A small, acidic protein with greasy side chains scattered among its charges sets a binder a chemical problem: covering nonpolar surface without stranding a charged group away from water. The target here is ribosomal protein L11 methyltransferase from a termite gut metagenome, possibly just one domain of it, and the binder is a nanobody. All structures and effects on binding are a model's best guesses, computed rather than measured.

Target sequence: MNYLEFTFHTIPSTEIIHDVLSAVLGEVGFDSFMEHECGIKGYIPKEAFNKEAMEEALRDFPLDDVRISYIWQEAEDKDWNEEWEKNRQ

Starting nanobody: EVKLVESGGGLVQPGGSLRLSCAASGSIFPPLVMGWYRQTPGKQRDLVADINIGGGTLYGDSVKGRFTISRDNTKNTVYLQMNSLKPEDTAVYYCYGMFFIRDTYWGQGTQVTVSS

Predicted starting complex, target first:
């Protein structure tokens, strides 16, 4: 199954905010998560991904004063350092 | 103040091509995500394509294989090459740029009309 890996960053970055974020993302089809220093990584099958649903849920995030940003890439056969190096040229 | 300036819309015959451009100004830092949505009257906006700062892309199902999104991070500009245009591609195309979910900026929209 082909997955998208999202890297979510939050400001502020706390365990409570990450837990709430994981719950919100689970409601829109993300099926697994990993802790990340400034946020979380989330995984969703490409076929289940609905960008508008995800963004609506994040706009309605239940905690105030939380800033959320994200990037994504395909989870299989990807070298994450290579992607960052391309972007930083 | 961040501002998005769109260009390249217009009238084109079926099977034709257009290239849309959108430049973000008023910020030193490029948006993490830039892209395009489109909207026809009475319908919700549909994702056309977006691209993140690292080069990852997403396309709407109806445009896969016909449209290509790219970006130039040194110019804070996103491009949409639209090939093999169909009448159902007729819509107002909105550029957007996102720094954070609640910090997203939209262009005013540019009309694309595909008609014989």
């Amino acid at each position: 199954m082909n997955y998208l890996e999202f890297t979510f960053h939050t400001i502020p970055s706390t365990e409570i905010i990450h837990d709430v974020l994981s719950a919100v993302l689970g409601e829109v089809g993300f099926d697994s998560f990993m802790e990340h220093e400034c946020g979380i990584k989330g995984y969703i099958p490409k076929e289940a991904f609905n960008k508008e649903a995800m963004e609506e849920a994040l706009r309605d995030f239940p905690l105030d004063d939380v800033r959320i940003s994200y990037i994504w890439q395909e989870a299989e056969d990807k070298d994450w350092n290579e992607e960052w190096e391309k972007n930083r040229q | 103040e961040v501002k998005l300036v769109e260009s390249g819309g217009g009238l084109v015959q079926p099977g034709g091509s257009l290239r849309l451009s959108c430049a973000a100004s008023g910020s030193i830092f490029p948006p993490l995500v830039m892209g395009w949505y489109r909207q026809t009257p009475g319908k919700q906006r549909d994702l056309v394509a977006d691209i993140n700062i690292g080069g990852g892309t997403l396309y709407g199902d109806s445009v896969k294989g016909r449209f290509t999104i790219s970006r130039d991070n040194t110019k804070n500009t996103v491009y949409l090459q639209m090939n093999s245009l169909k009448p159902e591609d007729t819509a107002v195309y909105y550029c957007y740029g996102m720094f954070f979910i609640r910090d997203t900026y939209w262009g005013q929209g540019t009309q694309v009309t595909v008609s014989s």

Numbering runs sequentially along each chain, without an antibody scheme. Substitutions are always in the binder, and each variant is built on and compared with the reference, the best design so far. The first reference is the starting nanobody, which the model cannot place confidently on the target.

Arginine in place of Gly56 and serine in place of Leu58, both in CDR2, score below the reference. Neither design docks convincingly, so no contacts can explain the drop.

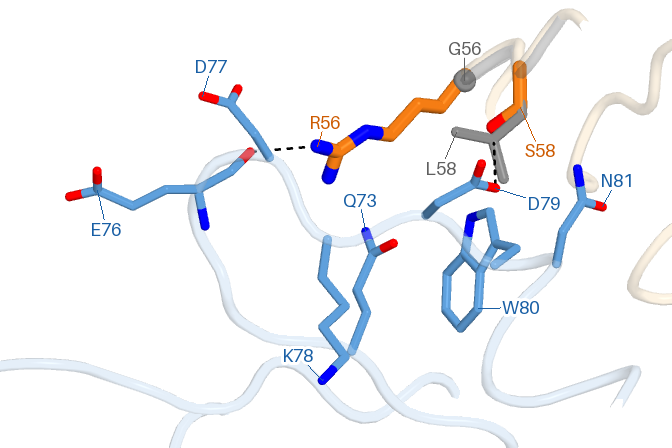
Arg56 and Ser58 with target Glu76, Asp77 and Trp80, the old binder overlaid on the new pose; close-ups show old side chains gray, new ones orange and target residues blue. Dashes in these pictures mark polar contacts in a single prediction; the discussion ignores those that don't recur across predictions.

With arginine in place of Leu32 in CDR1 and threonine in place of Asp50 in CDR2, the variant is inferior by the score. The pair raises the binder's net charge, but the placement remains uncertain and the cause unclear.

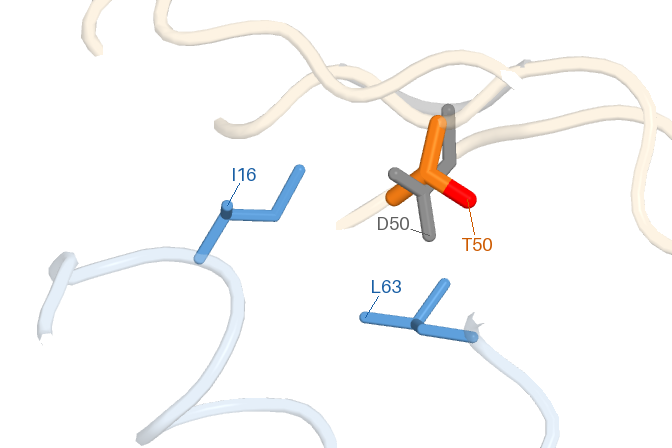
Thr50 with target Ile16 and Leu63, the old binder overlaid on the new pose.

Isoleucine in place of Val33 in CDR1, together with glutamate in place of Asp103 in CDR3, scores far above the starting design and becomes the reference. A well-defined pose appears: Ile33 rests against the target's Tyr70 and Trp72, and Glu103 forms a salt bridge with its Arg67. Each side chain gains one carbon, plausibly the reach needed, though their contributions cannot be separated.

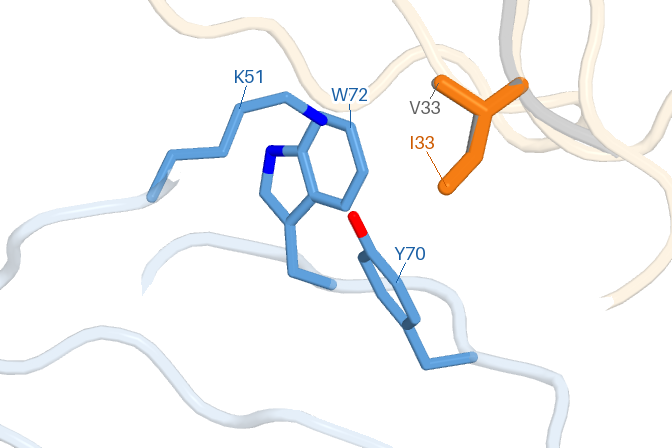
Ile33 in place of valine, with target Lys51, Tyr70 and Trp72.

A variant with arginine in place of Asp50 and phenylalanine in place of Met98 in CDR3 scores far below the reference. In the reference, Asp50 pairs with the target's Lys51 and touches its Trp72, while Met98 lies against its Tyr70. Charge reversal beside a lysine, or a rigid ring replacing a flexible chain, could explain why the pose becomes unreliable.

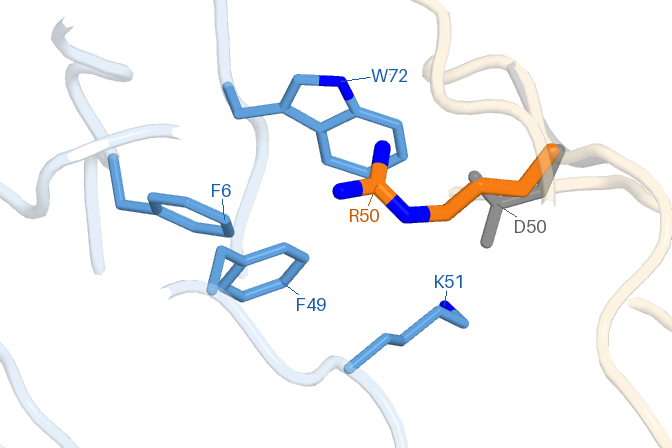
Arg50 overlaid on the reference pose, with target Phe49, Lys51 and Trp72.

Glutamate in place of Gly56 plus tyrosine in place of Phe100 in CDR3 is far inferior by the score. Gly56 only grazes the target's Trp72, whereas Phe100 covers its Ile11 and the strand from Arg67 to Ser69. The variant has no dependable placement, and either the new charge or the new hydroxyl might be responsible.

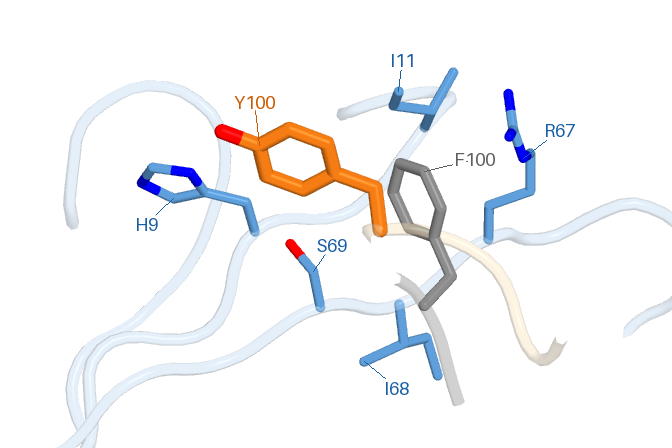
Tyr100 overlaid on the reference pose, with target Ile11, Arg67, Ile68 and Ser69.

Tryptophan in place of Leu58 and glutamine in place of Glu103 put the design far below the reference. The binder's Leu58 sits against the target's Phe49 and Trp72, where an indole may be too bulky, and neutral glutamine cannot keep the salt bridge to target Arg67. Confidence in the pose is lost.

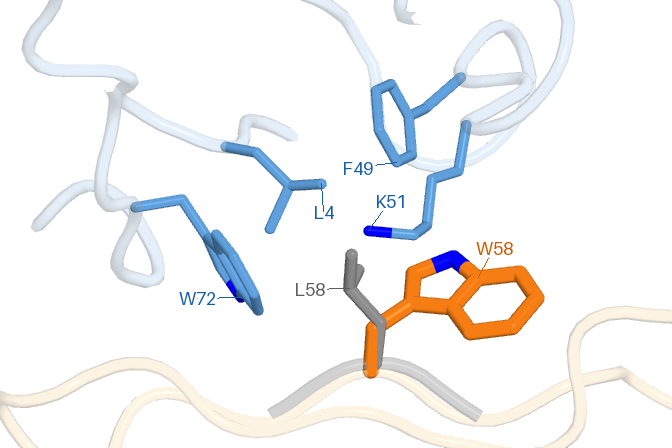
Trp58 overlaid on the reference pose, with target Phe49, Lys51 and Trp72.

In CDR3, arginine in place of Ile101 with asparagine in place of Arg102 scores far below the reference. Ile101 nestles among the target's Glu55, Leu58, Arg59, Ile68 and Tyr70 and makes a backbone-to-backbone hydrogen bond with Ile68. Arg102 hydrogen bonds to the backbone of target Arg59 and Phe61. Putting a charge in a largely nonpolar niche while shortening the neighboring donor probably explains the failure to dock clearly.

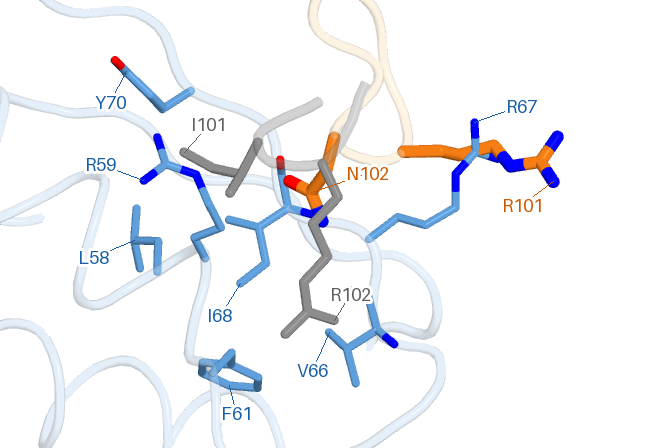
Arg101 and Asn102 overlaid on the reference pose, with target Leu58, Arg59, Phe61 and Ile68.

Arginine in place of Tyr96 in CDR3 is superior by the score and is carried forward. The tyrosine's hydrogen bond to target Lys51 gives way to a salt bridge with target Glu55. That ion pair apparently outweighs several costs: Arg96 lies near the like-charged Lys51, binder Asp50 now sits near Glu55, and binder Ile101 stops packing against target Ile68 and Tyr70.

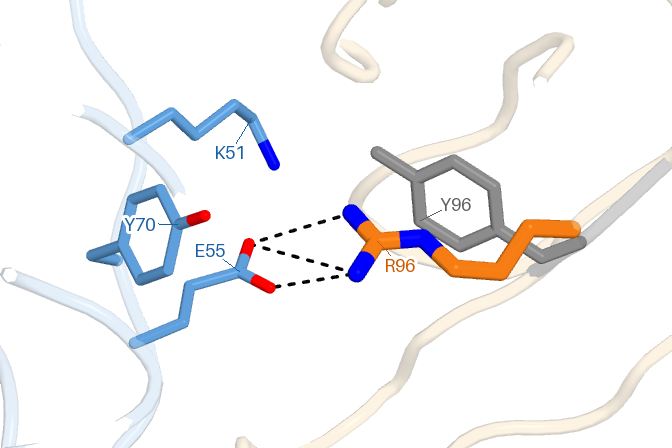
Arg96 in place of tyrosine, with target Lys51, Glu55 and Tyr70.

On its own, histidine in place of Ile101 scores far below the reference. Isoleucine fits against the target's Glu55 and Leu58 while its backbone bonds to Ile68; with histidine, no trustworthy pose remains. A flat, polar ring seems a poor substitute for a branched hydrocarbon here.

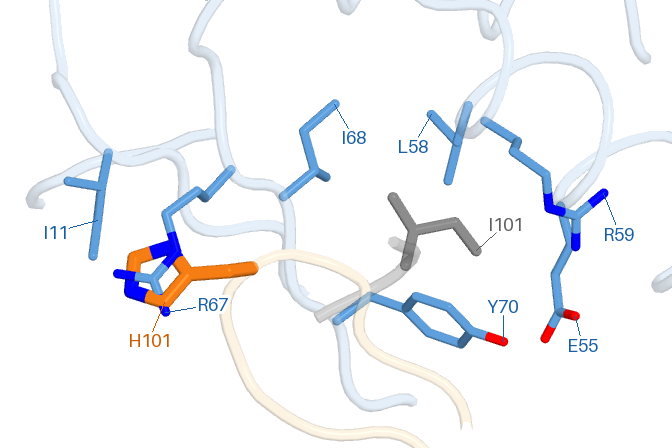
His101 overlaid on the reference pose, with target Glu55, Leu58 and Ile68.

Methionine in place of Leu58 and tyrosine in place of Phe99 in CDR3 lift the design above the reference, and both are kept. Met58 retains leucine's contacts with the target's Phe49 and Trp72 and also reaches its Phe6, as suits a longer, flexible chain among aromatic rings. Either residue at 99 merely brushes target Ser69, so methionine is the likelier contributor, although it is not tested alone.

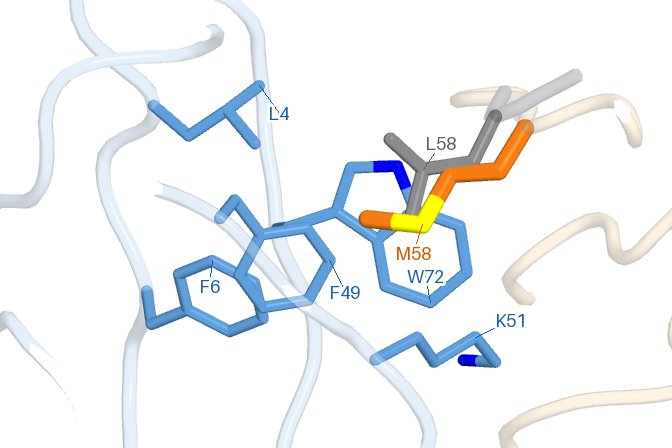
Met58 in place of leucine, with target Phe6, Phe49 and Trp72.

Proline in place of Thr57 in CDR2, combined with phenylalanine in place of Met58, scores about level with the reference, which stays. Position 57 goes from a glancing contact to a backbone hydrogen bond with target Trp72. Phe58 keeps target Phe49 and Trp72 but trades Phe6 for Lys51, and binder Leu47 meets target Glu52. The gains and losses may cancel.

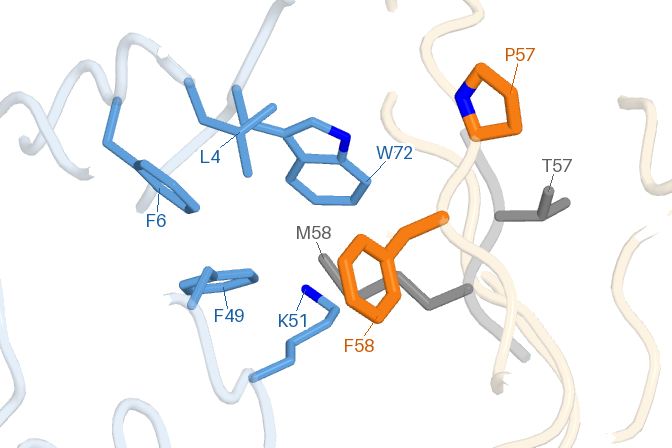
Pro57 and Phe58, with target Phe6, Phe49, Lys51 and Trp72.

With tyrosine in place of Arg96 and glycine in place of Phe100, the variant is far inferior by the score. It gives up the charge that pairs with target Glu55 and the ring covering target Ile11 and Arg67 to Ser69, and its placement becomes uncertain. Since an earlier reference docks with Tyr96, the missing ring is the stronger suspect.

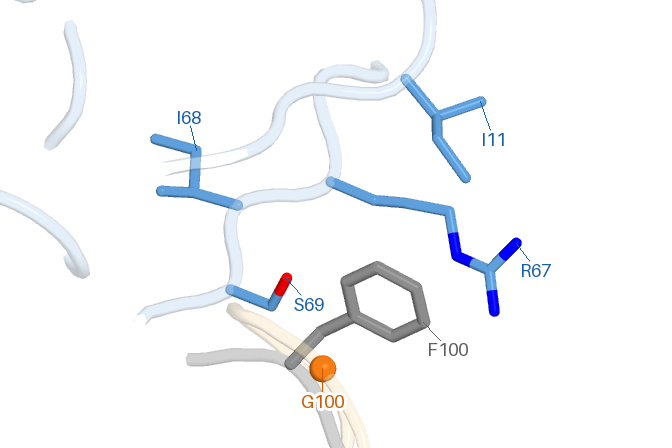
Gly100 overlaid on the reference pose, with target Ile11, Arg67, Ile68 and Ser69.

Tryptophan in place of Phe100 leaves the score essentially unchanged and is not adopted. The indole covers the same target residues, but the salt bridge from binder Glu103 to target Arg67 disappears. There appears to be room for a larger ring, with no net benefit.

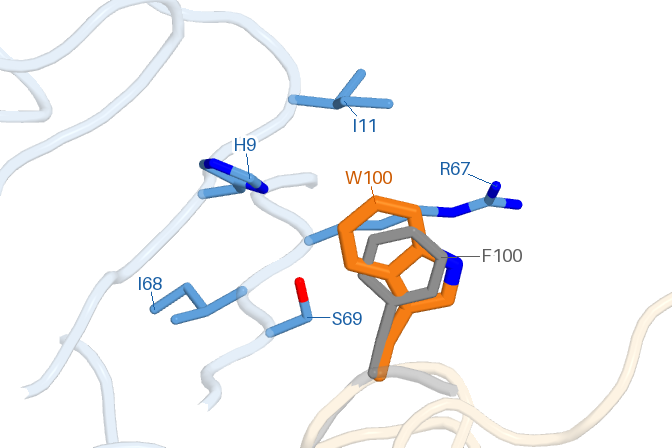
Trp100 in place of phenylalanine, with target Ile11, Arg67, Ile68 and Ser69.

Methionine in place of both Ile33 and Thr57 scores far below the reference. Met33 keeps target Tyr70 but loses Trp72, which Met57 only skims, as threonine does. Binder Asp50 also leaves Trp72 and Met58 leaves target Phe6. This looser packing around the aromatics seems to outweigh a new hydrogen bond from binder Arg102 to the backbone of target Val66.

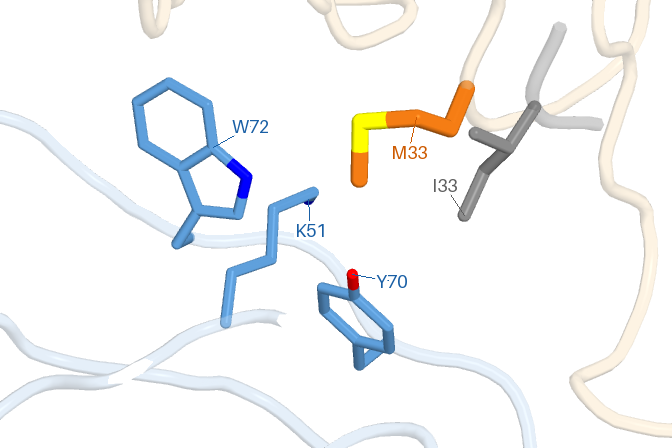
Met33 in place of isoleucine, with target Lys51, Tyr70 and Trp72.

Leucine in place of Met58 and tyrosine in place of Arg96, both reversions, are together far inferior by the score. Binder Leu58 touches target Phe49, Lys51 and Trp72 but misses Phe6. Tyr96 recovers its hydrogen bond to Lys51 and forfeits the salt bridge to target Glu55, and relieving the like-charge contacts evidently does not compensate. Tyr99 alone thus cannot sustain the earlier gains.

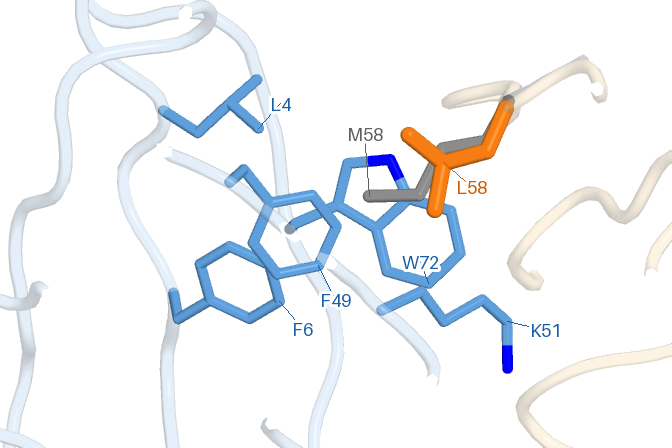
Leu58 in place of methionine, with target Phe6, Phe49, Lys51 and Trp72.

The CDR2 pair of isoleucine in place of Asp50 and valine in place of Ile51 scores far below the reference. No clear pose survives. The binder's Ile51 hardly touches target Trp72, so removing the carboxylate that pairs with target Lys51 is the more plausible cause, even though it sits near the target's acidic Glu55.

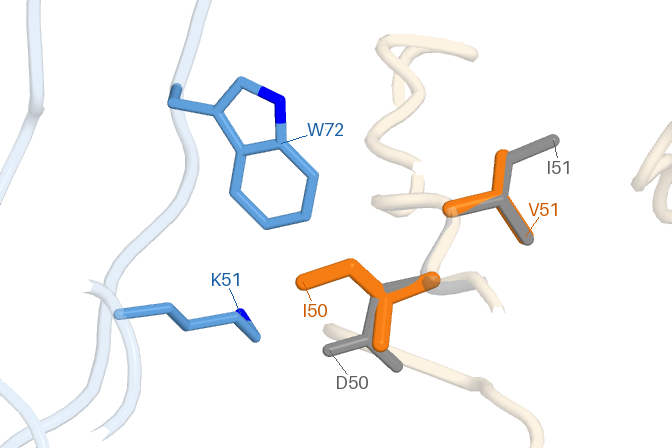
Ile50 and Val51 overlaid on the reference pose, with target Lys51 and Trp72.

Isoleucine in place of Phe100 and threonine in place of Ile101 leave the design far below the reference. The broad ring on the target's strand and the hydrocarbon against its Glu55, Leu58 and Arg59 both shrink. The model no longer settles on a pose, perhaps because too little nonpolar surface is buried.

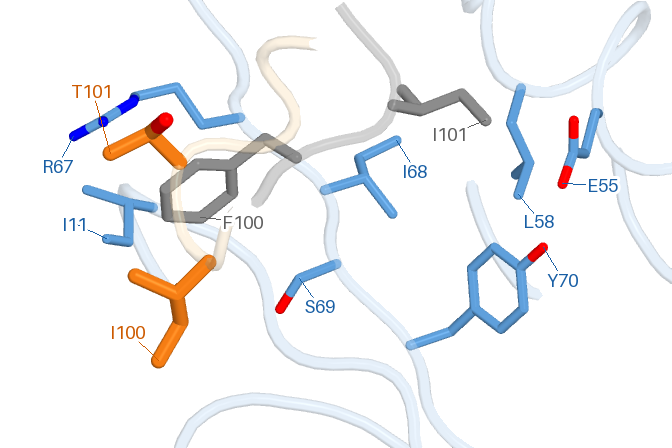
Ile100 and Thr101 overlaid on the reference pose, with target Ile11, Leu58 and Ile68.

A variant with leucine in place of Ile51 and tyrosine in place of Phe100 roughly ties the reference and does not replace it. Binder Leu51 remains at the margin of target Trp72, and Tyr100 makes the same contacts as phenylalanine. This points to Glu56 as the problem in the earlier Tyr100 variant, although the backgrounds differ.

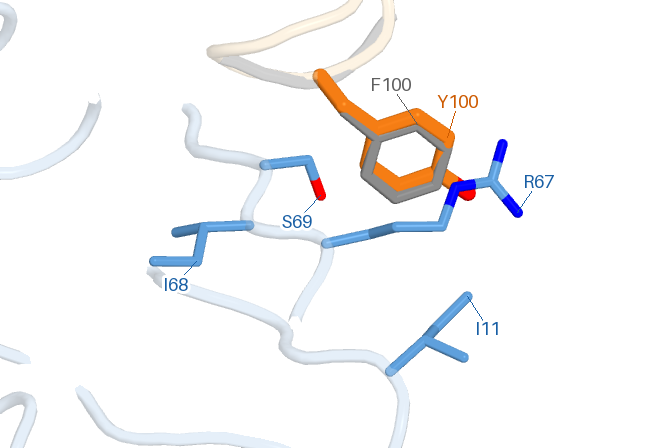
Tyr100 in place of phenylalanine, with target Ile11, Arg67, Ile68 and Ser69.

Arginine in place of Phe29 in CDR1 is far inferior by the score. Neither residue contacts the target consistently, yet the pose shifts and binder Met58 loses target Phe6. Direct contacts at position 29 do not explain this; the phenylalanine may support the loop's shape.

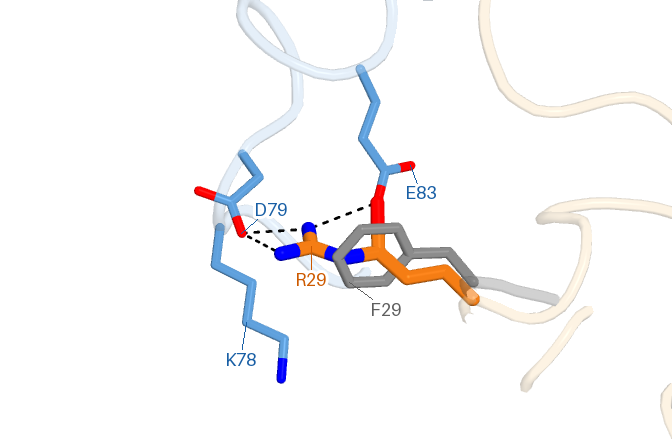
Arg29 with target Lys78, Asp79 and Glu83, the old binder overlaid on the new pose.

The best design overall carries Ile33, Met58, Arg96, Tyr99 and Glu103. It scores far above the start and has a confidently predicted interface.

Final nanobody: EVKLVESGGGLVQPGGSLRLSCAASGSIFPPLIMGWYRQTPGKQRDLVADINIGGGTMYGDSVKGRFTISRDNTKNTVYLQMNSLKPEDTAVYYCRGMYFIRETYWGQGTQVTVSS

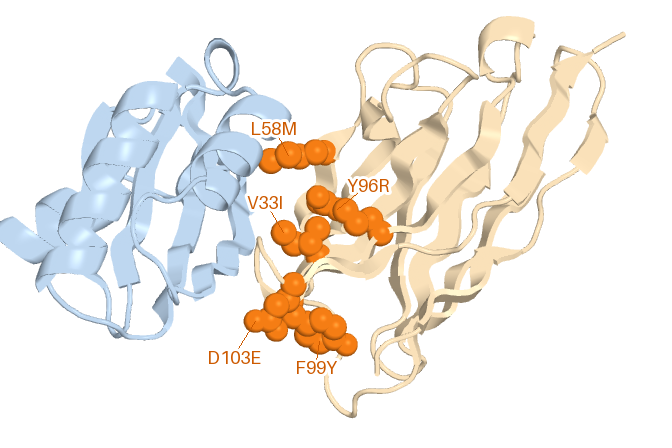
The final complex, with the target pale blue, the binder pale orange and side chains that differ from the start as orange spheres.

The predictions favor nonpolar packing in two areas, supported by matched charges. At the target's aromatic patch, they favor a branched isoleucine at binder position 33 against Tyr70 and Trp72, and a flexible methionine at 58 reaching Phe6, Phe49 and Trp72. Binder Asn52 adds packing on target Ile71 and Trp72 and a hydrogen bond to the latter's backbone. In CDR3, position 100 calls for an aromatic ring over the target's strand, with phenylalanine, tyrosine and tryptophan all tolerated, and 101 for isoleucine against the helix. Arg102 bonds to the target's backbone, while binder Asp50, Arg96 and Glu103 pair with target Lys51, Glu55 and Arg67, respectively.

For predicted binding, avoid histidine at 101 and arginine at 29. On the weaker evidence of paired substitutions, also avoid other polar residues at 101, nonaromatic residues at 100, loss of the acids at 50 and 103, methionine at 33, tryptophan at 58 and a charge at 56.